Side-chain changes in a minibinder against a DUF2795 domain-containing protein

The target was a DUF2795 domain-containing protein, and the sequence used may represent one domain of it.

Target sequence: MGRNVHLNDIEPVLEELDYPISRDAVADQCDDVTLVLADGEENLGDLVAESGGDEFSSMDDLESEVFNLLPRHAVGEPYQSEGEG

Starting design, a 67-residue minibinder: PLTIAELLRLLERAPSIQEGKRITRQIVAAVRAQTGESEEFYNDLYSRLMIEFVPRLRARRRAAAAQ

Predicted structure:
């Protein structure tokens, strides 16, 4: 029973968490959340587990870290050039 | 009504995630008005713009704090 979420709808997912919240608690509680991206999927819990921080003080803090982590985890910028034609 | 080029310039300078989201939604809406792409395309556009924006915002904030 998972939740498929686009990044433009991530806010309700992050809003339901109790801040401040530890990185490990986010990883555990978002274990069932899948971020749907154009080139694939990312598990939100697995992504947050890669964060260098111990906890997040607010929804904005966590959301900022999520967007920051995605280039390193999911697609990286070098693979975005296939639409030349 | 701003052009997509003007919106992209505003996004590069947006001071917060909330402002970045607002501007990005405007860019997506403007592109949707000019194209007939799939819903997946527009979700991807939002994601790509935000993924490029947020690290730049964080870098600007770090530079400002470092003095």
């Amino acid at each position: 029973m998972g939740r498929n979420v686009h990044l433009n709808d991530i806010e309700p997912v992050l809003e339901e968490l109790d801040y401040p919240i530890s990185r490990d608690a986010v990883a555990d509680q978002c274990d069932d959340v899948t971020l749907v991206l154009a080139d694939g999927e990312e598990n939100l819990g697995d992504l947050v587990a890669e964060s260098g921080g111990d906890e997040f003080s607010s929804m904005d803090d966590l959301e900022s870290e999520v967007f920051n982590l995605l280039p390193r985890h999911a697609v990286g910028e070098p693979y975005q050039s296939e639409g030349e034609g | 009504p701003l052009t997509i080029a003007e919106l992209l310039r505003l996004l590069e300078r947006a001071p917060s995630i909330q402002e970045g989201k607002r501007i990005t939604r405007q860019i997506v809406a403007a592109v949707r008005a000019q194209t007939g792409e799939s819903e997946e395309f527009y979700n991807d556009l939002y994601s790509r713009l935000m993924i490029e924006f947020v690290p730049r915002l964080r870098a600007r904030r770090r530079a400002a704090a470092a003095q």

The site on the target comprised the helical residues E11, D60, E63, S64, F67, N68, L70, P71 and A74, the strand residues H6, V36 and L37, and the loop residues L7, N8 and A38. The binder faced this mixture of acidic, polar and nonpolar groups with its second and third helices. All structures and effects on binding described here were computed rather than measured.

The first mutant combined K21R in helix 2 of the binder with V54A in helix 3. K21 had formed salt bridges with target E11 and E63, and V54 had rested against target S64 and F67. When assessed, the mutant was predicted to underperform the starting design and was set aside. It could not be placed reliably on the target, so its contacts were unknown. Either the bulkier charged group of arginine or the smaller nonpolar surface of alanine could have been responsible.

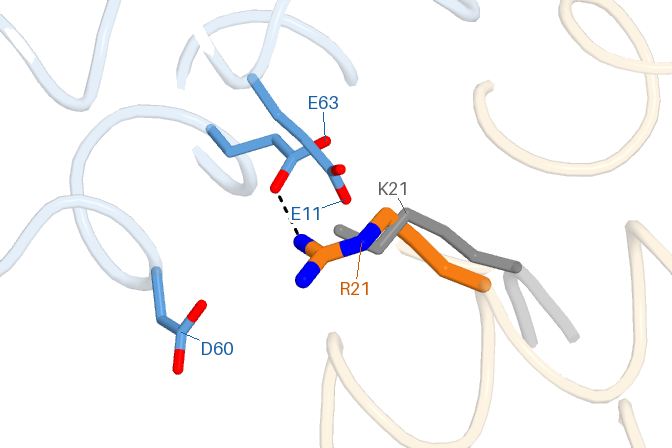
Binder change K21R near target E11, D60 and E63, with the old side chain in gray, the new one in orange and target residues in blue. Dashes in these pictures mark polar contacts in a single prediction; a bond that most other predictions lack is treated as absent in the text.

V54Y and R58Q were next made together in helix 3. V54 had touched target S64 and F67, while R58 had a hydrogen bond to target S64, a salt bridge with E65 and contact with N68. Following these changes, the complex showed essentially unchanged predicted binding, and the starting design was retained. Y54 lay against target F67 and N68, and Q58 had no lasting partner. Elsewhere, binder I17 reached target F67 and binder R48 reached target A38. The two changes may each have been neutral, or their effects may have cancelled.

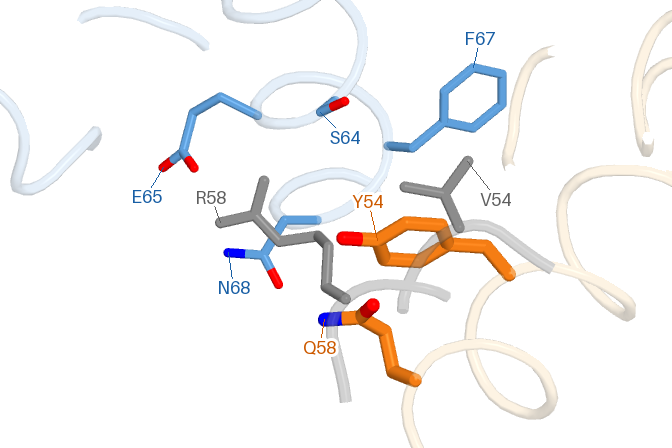
Binder changes V54Y and R58Q with target S64, E65, F67 and N68.

N43H and Y46Q altered the earlier part of helix 3, where N43 had hydrogen-bonded to target H6 and N8, and Y46 had leaned on target L7 and N8. With this pair, the modelled hold of the binder on the target loosened relative to the starting design. No dependable bound arrangement emerged. Disturbed asparagine hydrogen bonds and loss of the aromatic ring were both plausible causes, but could not be separated.

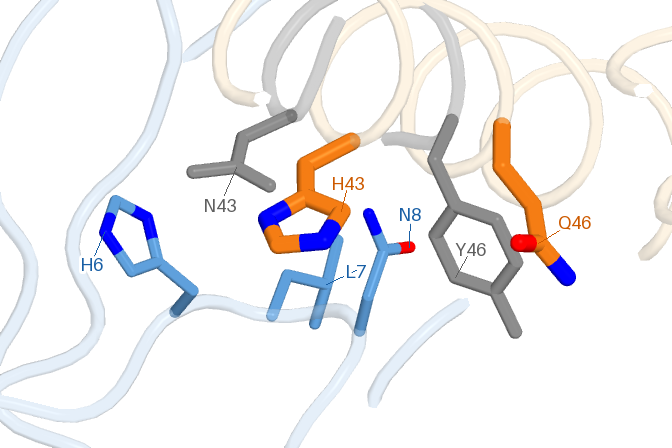
Binder changes N43H and Y46Q beside target H6, L7 and N8.

R58A, made alone, removed the long cationic side chain that had reached target S64, E65 and N68. Predicted binding by this mutant surpassed that of the starting design, and it became the best design so far. A58 made no persistent contact, but the binder shifted on the target. Its I17 gained target F67 and its R48 gained A38, while its I51 lost P71 and its V54 lost S64. Removing the arginine may have let the helices settle more favorably, which suggested that even a residue with a salt bridge can be a net cost.

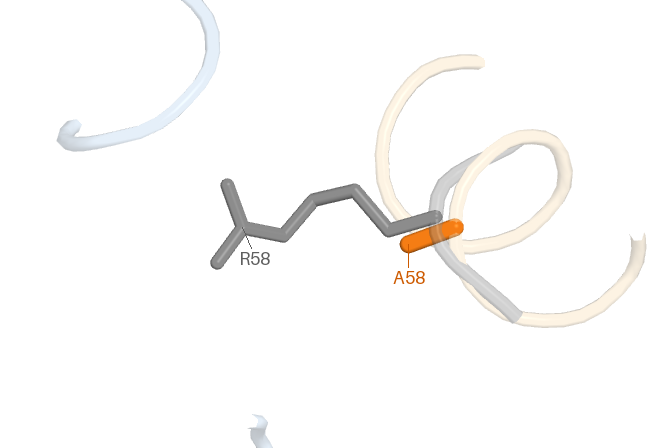
Binder change R58A, with the old binder laid onto the new pose and no target residue near enough to be drawn.

On the R58A background, K21Y replaced the lysine that bridged target E11 and E63. The change made predicted binding much weaker and was discarded. The mutant had no trustworthy position on the target. Because tyrosine is bulky and uncharged, it probably left these neighboring carboxylates without the positive charge that had sat between them.

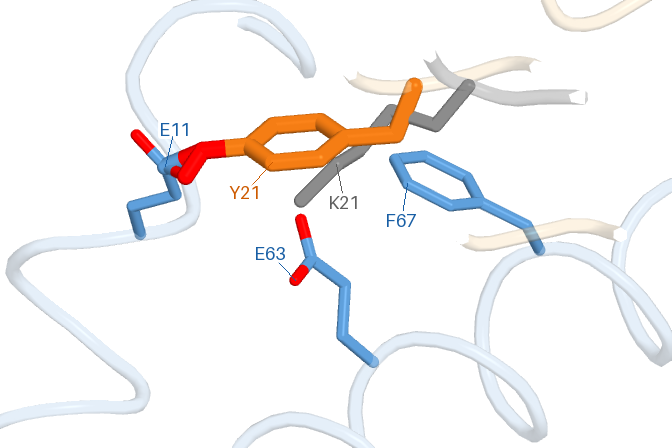
Binder change K21Y with target E11, E63 and F67.

Q18A in helix 2 was paired with R48S in helix 3. In the best design so far, Q18 lay against target D60 and hydrogen-bonded to E63 and S64, while R48 touched target A38. The pair was predicted to make the binder bind the target less well, and was not kept. A18 had no stable contact, and S48 only grazed A38. Both shorter side chains thus gave up interactions, and either loss could have contributed.

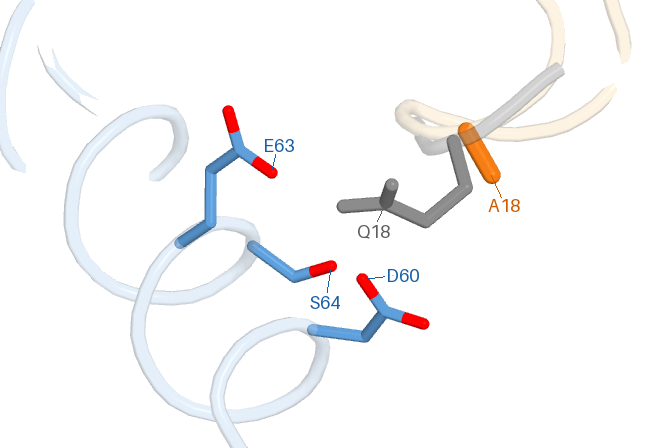
Binder change Q18A facing target D60, E63 and S64.

Y46M and R48M introduced methionines into helix 3. Y46 had covered target L7, N8 and F67, and R48 had met target A38. On assessment, this mutant fell far short of the best design so far in computed binding. Its placement was too uncertain for contacts to be assigned. A flexible methionine may have been a poor substitute for a ring that spanned separate segments of the target, although a contribution from R48M could not be excluded.

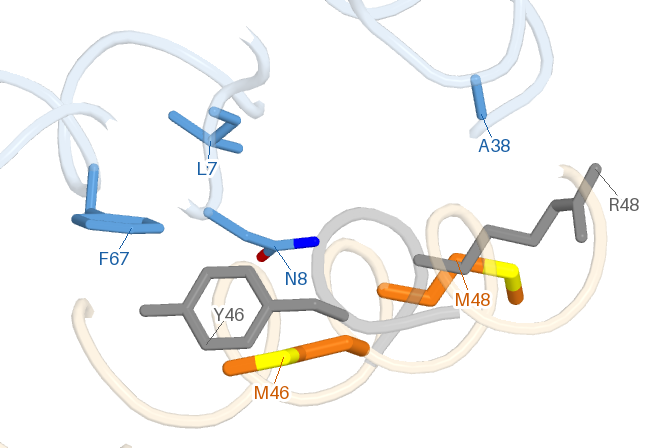
Binder changes Y46M and R48M with target L7, N8, A38 and F67.

Another mutant joined R25K in helix 2 with R48I. R25 had hydrogen-bonded to the backbone and side chain of target N8 and formed a salt bridge with E11, and R48 had rested on target A38. Following the two changes, the complex showed improved predicted binding, and both were carried forward with R58A. K25 kept the salt bridge to E11 without the bonds to N8, and I48 kept the contact with A38. A compact nonpolar side chain may have suited the methyl group of A38 better than arginine did, but neither change was tested alone, so the gain belonged to the pair.

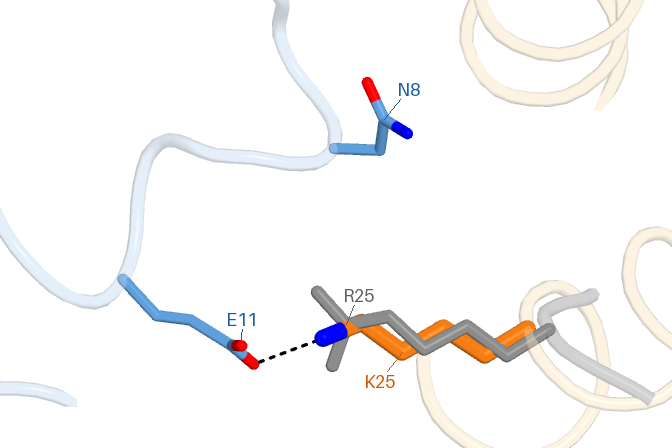
Binder change R25K beside target N8 and E11.

K21R was then made by itself in this new design, at the lysine that paired with target E11 and E63. With arginine there, the predicted hold on the target loosened sharply, and lysine was retained. No reliable complex was obtained. Since arginine preserved the charge and tyrosine had also fared badly, the position appeared to need the particular shape of lysine, whose small ammonium group may fit between the acids where a broad guanidinium group cannot.

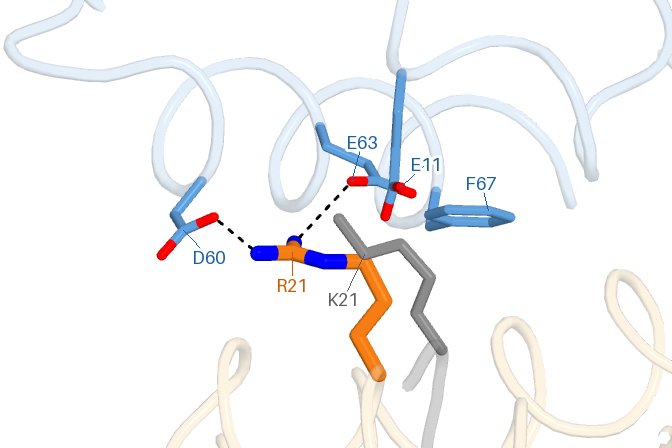
Binder change K21R among target E11, D60, E63 and F67.

Q18E was combined with D44M in helix 3. Q18 had hydrogen-bonded to the backbone of target D60 and to E63 and S64, and D44 had touched target A38. Computed binding by this mutant trailed that of the best design so far by a wide margin. M44 reached both L37 and A38 of the target, whereas E18 held no steady contact. Glutamate lacks the hydrogen-bond donor of glutamine and would bring a negative charge toward D60 and E63. Repulsion was therefore a reasonable explanation, though the effect of D44M was not isolated.

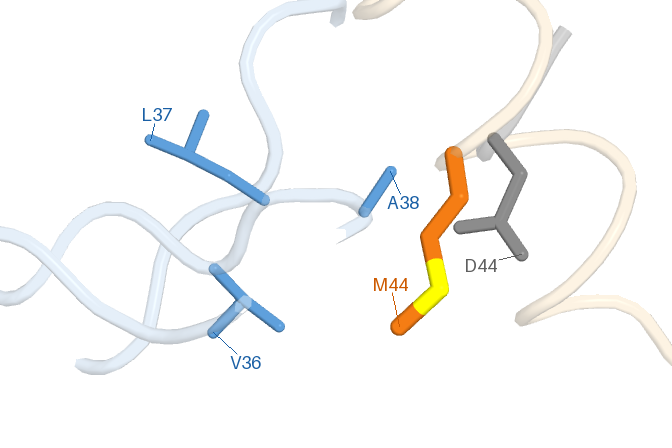
Binder change D44M near target V36, L37 and A38.

I17L in helix 2 was tested with N43T. I17 had sat against target S64 and F67, and N43 had hydrogen-bonded to target H6 and N8. Together they made modelled binding far weaker than in the best design so far. The binder moved, with L17 now against D60, E63 and S64 and away from F67. T43 kept the bond to H6 but merely touched N8. Binder Q18 lost its bond to E63 and gained one to D60, and binder I51 picked up target L70 and P71. Apparently modest changes in shape had disturbed the fit along both helices, although the share of each was unknown.

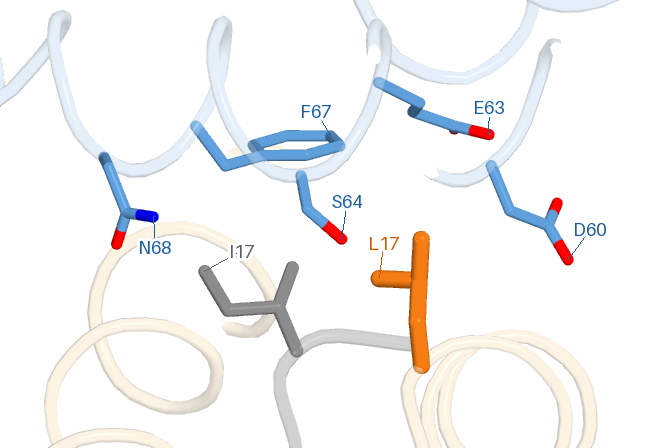
Binder change I17L with target D60, E63, S64, F67 and N68.

Q18A was next examined alone, removing the amide that bonded to target E63, S64 and the backbone of D60. The resulting binder was expected to bind the target worse than the best design so far. A18 made no sustained contact. This single change indicated that the glutamine contributed in its own right, most likely through hydrogen bonds that a methyl group cannot supply.

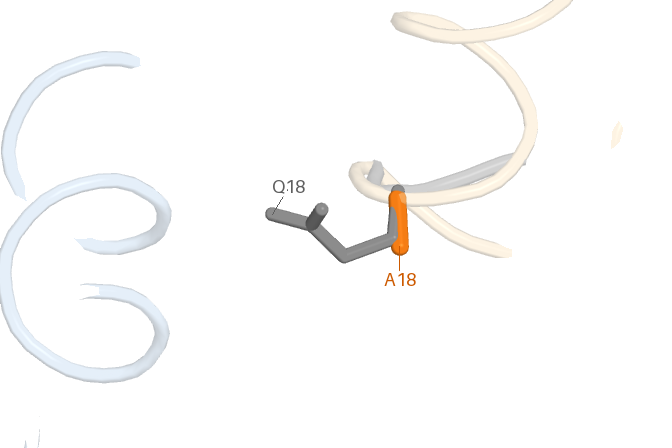
Binder change Q18A, with the old binder superimposed on the new pose and no target residue close enough to appear.

V54Y was also made alone, at a valine that now contacted target F67 and N68. When assessed, the mutant underperformed the best design so far in predicted binding. Y54 touched the same residues, but binder Q18 lost its hydrogen bond to target E63. The larger ring gained no new partner and may have nudged helix 2 out of position. In the earlier pairing with R58Q, a similar cost could have been offset by removal of the arginine.

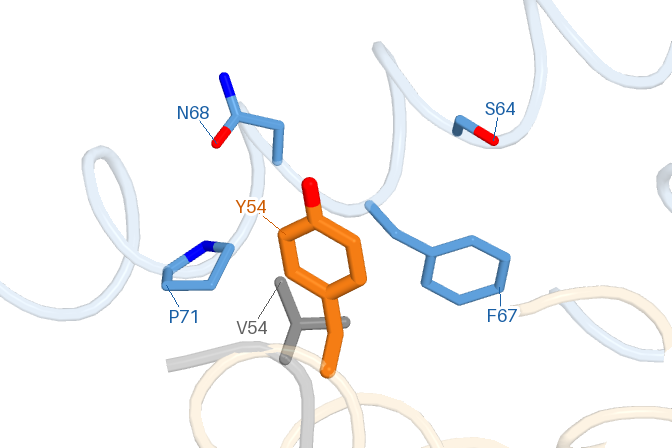
Binder change V54Y against target S64, F67, N68 and P71.

Q18R put a positive side chain in place of the glutamine that engaged target D60, E63 and S64. Following this change, the modelled complex showed impaired binding compared with the best design so far. R18 only brushed D60, and the hydrogen bonds were gone. An opposite charge was evidently not enough at this acidic patch, perhaps because arginine was too long to adopt the required geometry.

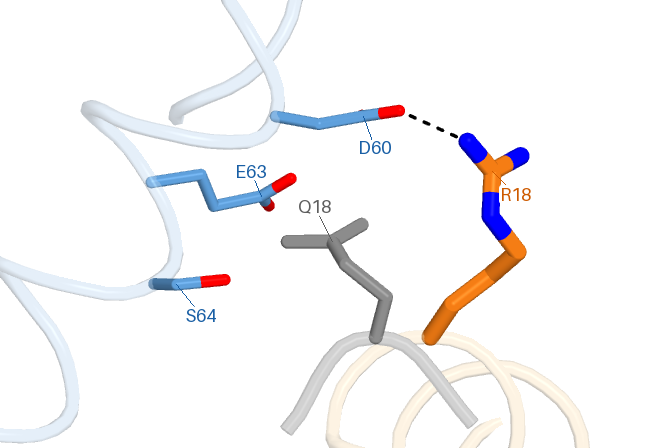
Binder change Q18R near target D60, E63 and S64.

Q18N kept the amide that had bonded to target D60, E63 and S64 but shortened its side chain by one methylene group. With asparagine, the computed hold of the binder loosened, and glutamine stayed in place. N18 made only marginal contact with D60. Taken with the alanine, glutamate and arginine mutants, this suggested that the position required both a neutral amide and the reach of glutamine.

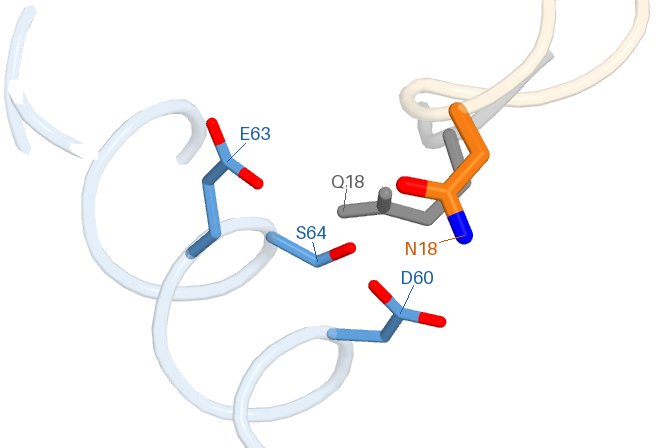
Binder change Q18N with target D60, E63 and S64.

D44Y and P55F placed aromatic rings at well-separated points on helix 3, where D44 had contacted target A38 and P55 had contacted target P71. Predicted binding by this mutant resembled that of the best design so far, and neither change was adopted. Y44 still lay on A38, F55 scarcely reached P71, and binder V54 lost its contact with target N68. The added bulk seemed to find little further surface to cover.

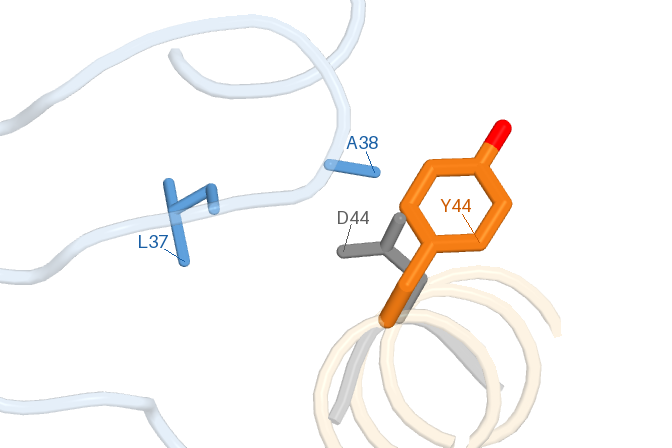
Binder change D44Y beside target L37 and A38.

P55I replaced only the proline that rested on target P71. It made predicted binding stronger and was added to the best design so far. I55 maintained the contact with P71, while target N68 gained a contact with binder I17 and lost its contact with binder V54. Isoleucine may have fitted against the ring of P71 better than either proline or the larger phenylalanine. It also restored a backbone hydrogen-bond donor, which could have made helix 3 more regular.

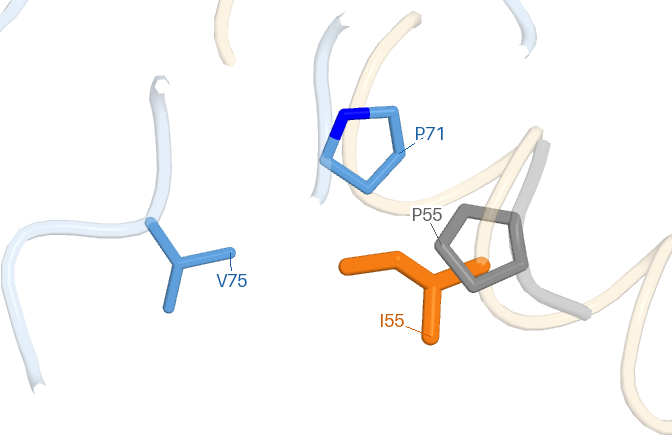
Binder change P55I with target P71 and V75.

On that background, A58Q lengthened a side chain that had no consistent contact with the target. The change was predicted to make the binder bind better, and it was carried forward. Q58 hydrogen-bonded to both the backbone and the side chain of target N68, which probably accounted for the gain. The same glutamine had found no partner when introduced with V54Y in the starting design, so its value appeared to depend on the surrounding residues.

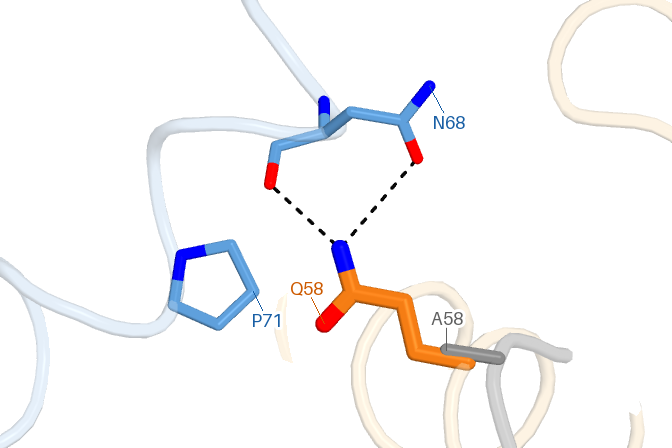
Binder change A58Q near target N68 and P71.

V54W exchanged the valine, by then lying against target F67 and P71, for the largest aromatic side chain. On assessment, the mutant was predicted to perform far below the best design so far. W54 contacted target S64, F67 and N68 and hydrogen-bonded to N68 and the backbone of F67. However, binder I17 lost S64 and N68, and binder Q18 traded its bond to the backbone of D60 for one to the side chain. As with tyrosine, a large ring here seemed to interfere with helix 2, at a cost that its own contacts did not repay.

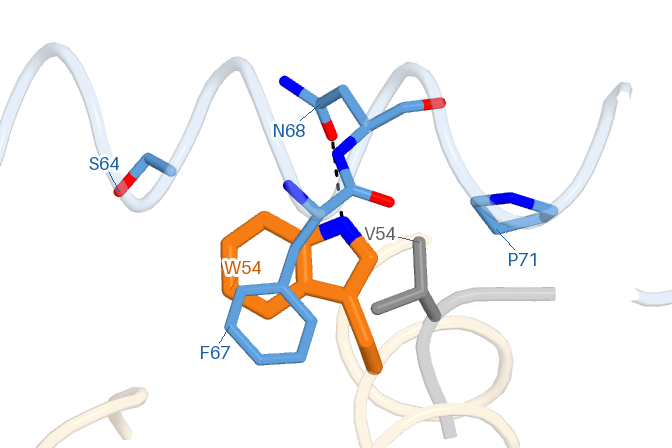
Binder change V54W among target S64, F67, N68 and P71.

The best design overall carried R25K, R48I, P55I and R58Q, the last reached by way of alanine. Its predicted binding was far better than that of the starting design, and its interface was modelled with confidence.

Final sequence: PLTIAELLRLLERAPSIQEGKRITKQIVAAVRAQTGESEEFYNDLYSILMIEFVIRLQARRRAAAAQ

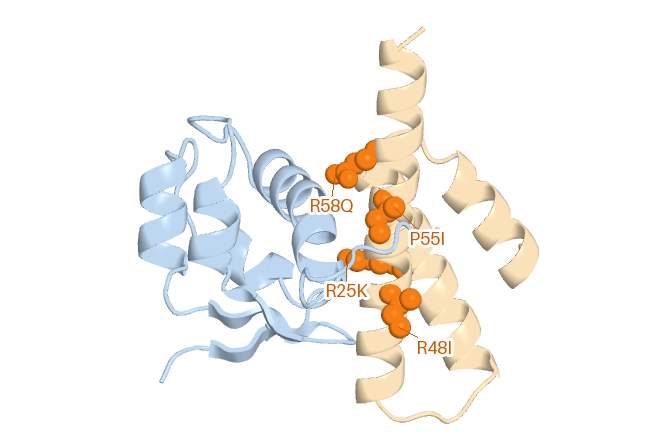
The whole final complex, with the target in pale blue, the binder in pale orange and the side chains that differ from the starting design as orange spheres.

Overall, the predictions favored a binder that met the acidic part of the target with precisely sized polar side chains on helix 2. These were a lysine at position 21 between target E11 and E63, and a glutamine at position 18 bonded to D60, E63 and S64. Binder K25 also paired with E11, and I17 covered S64, F67 and N68. On helix 3, the favored design kept N43 bonded to target H6 and N8, and Y46 across L7, N8 and F67, with isoleucine at position 48 against A38. The evidence for positions 17, 25, 43, 46 and 48 came only from paired changes, and binder S47, M50 and I51, which touched target L7, F67 and A74 respectively, were never varied.

Around target F67, N68 and P71, the predictions favored a compact valine at binder position 54, isoleucine at 55 and a neutral glutamine at 58. They disfavored large aromatic rings at 54, arginine at 18, 21 or 58, tyrosine at 21, and a shorter side chain, or probably an acidic one, at 18. New contacts were best sought where they left the interactions of helix 2 intact.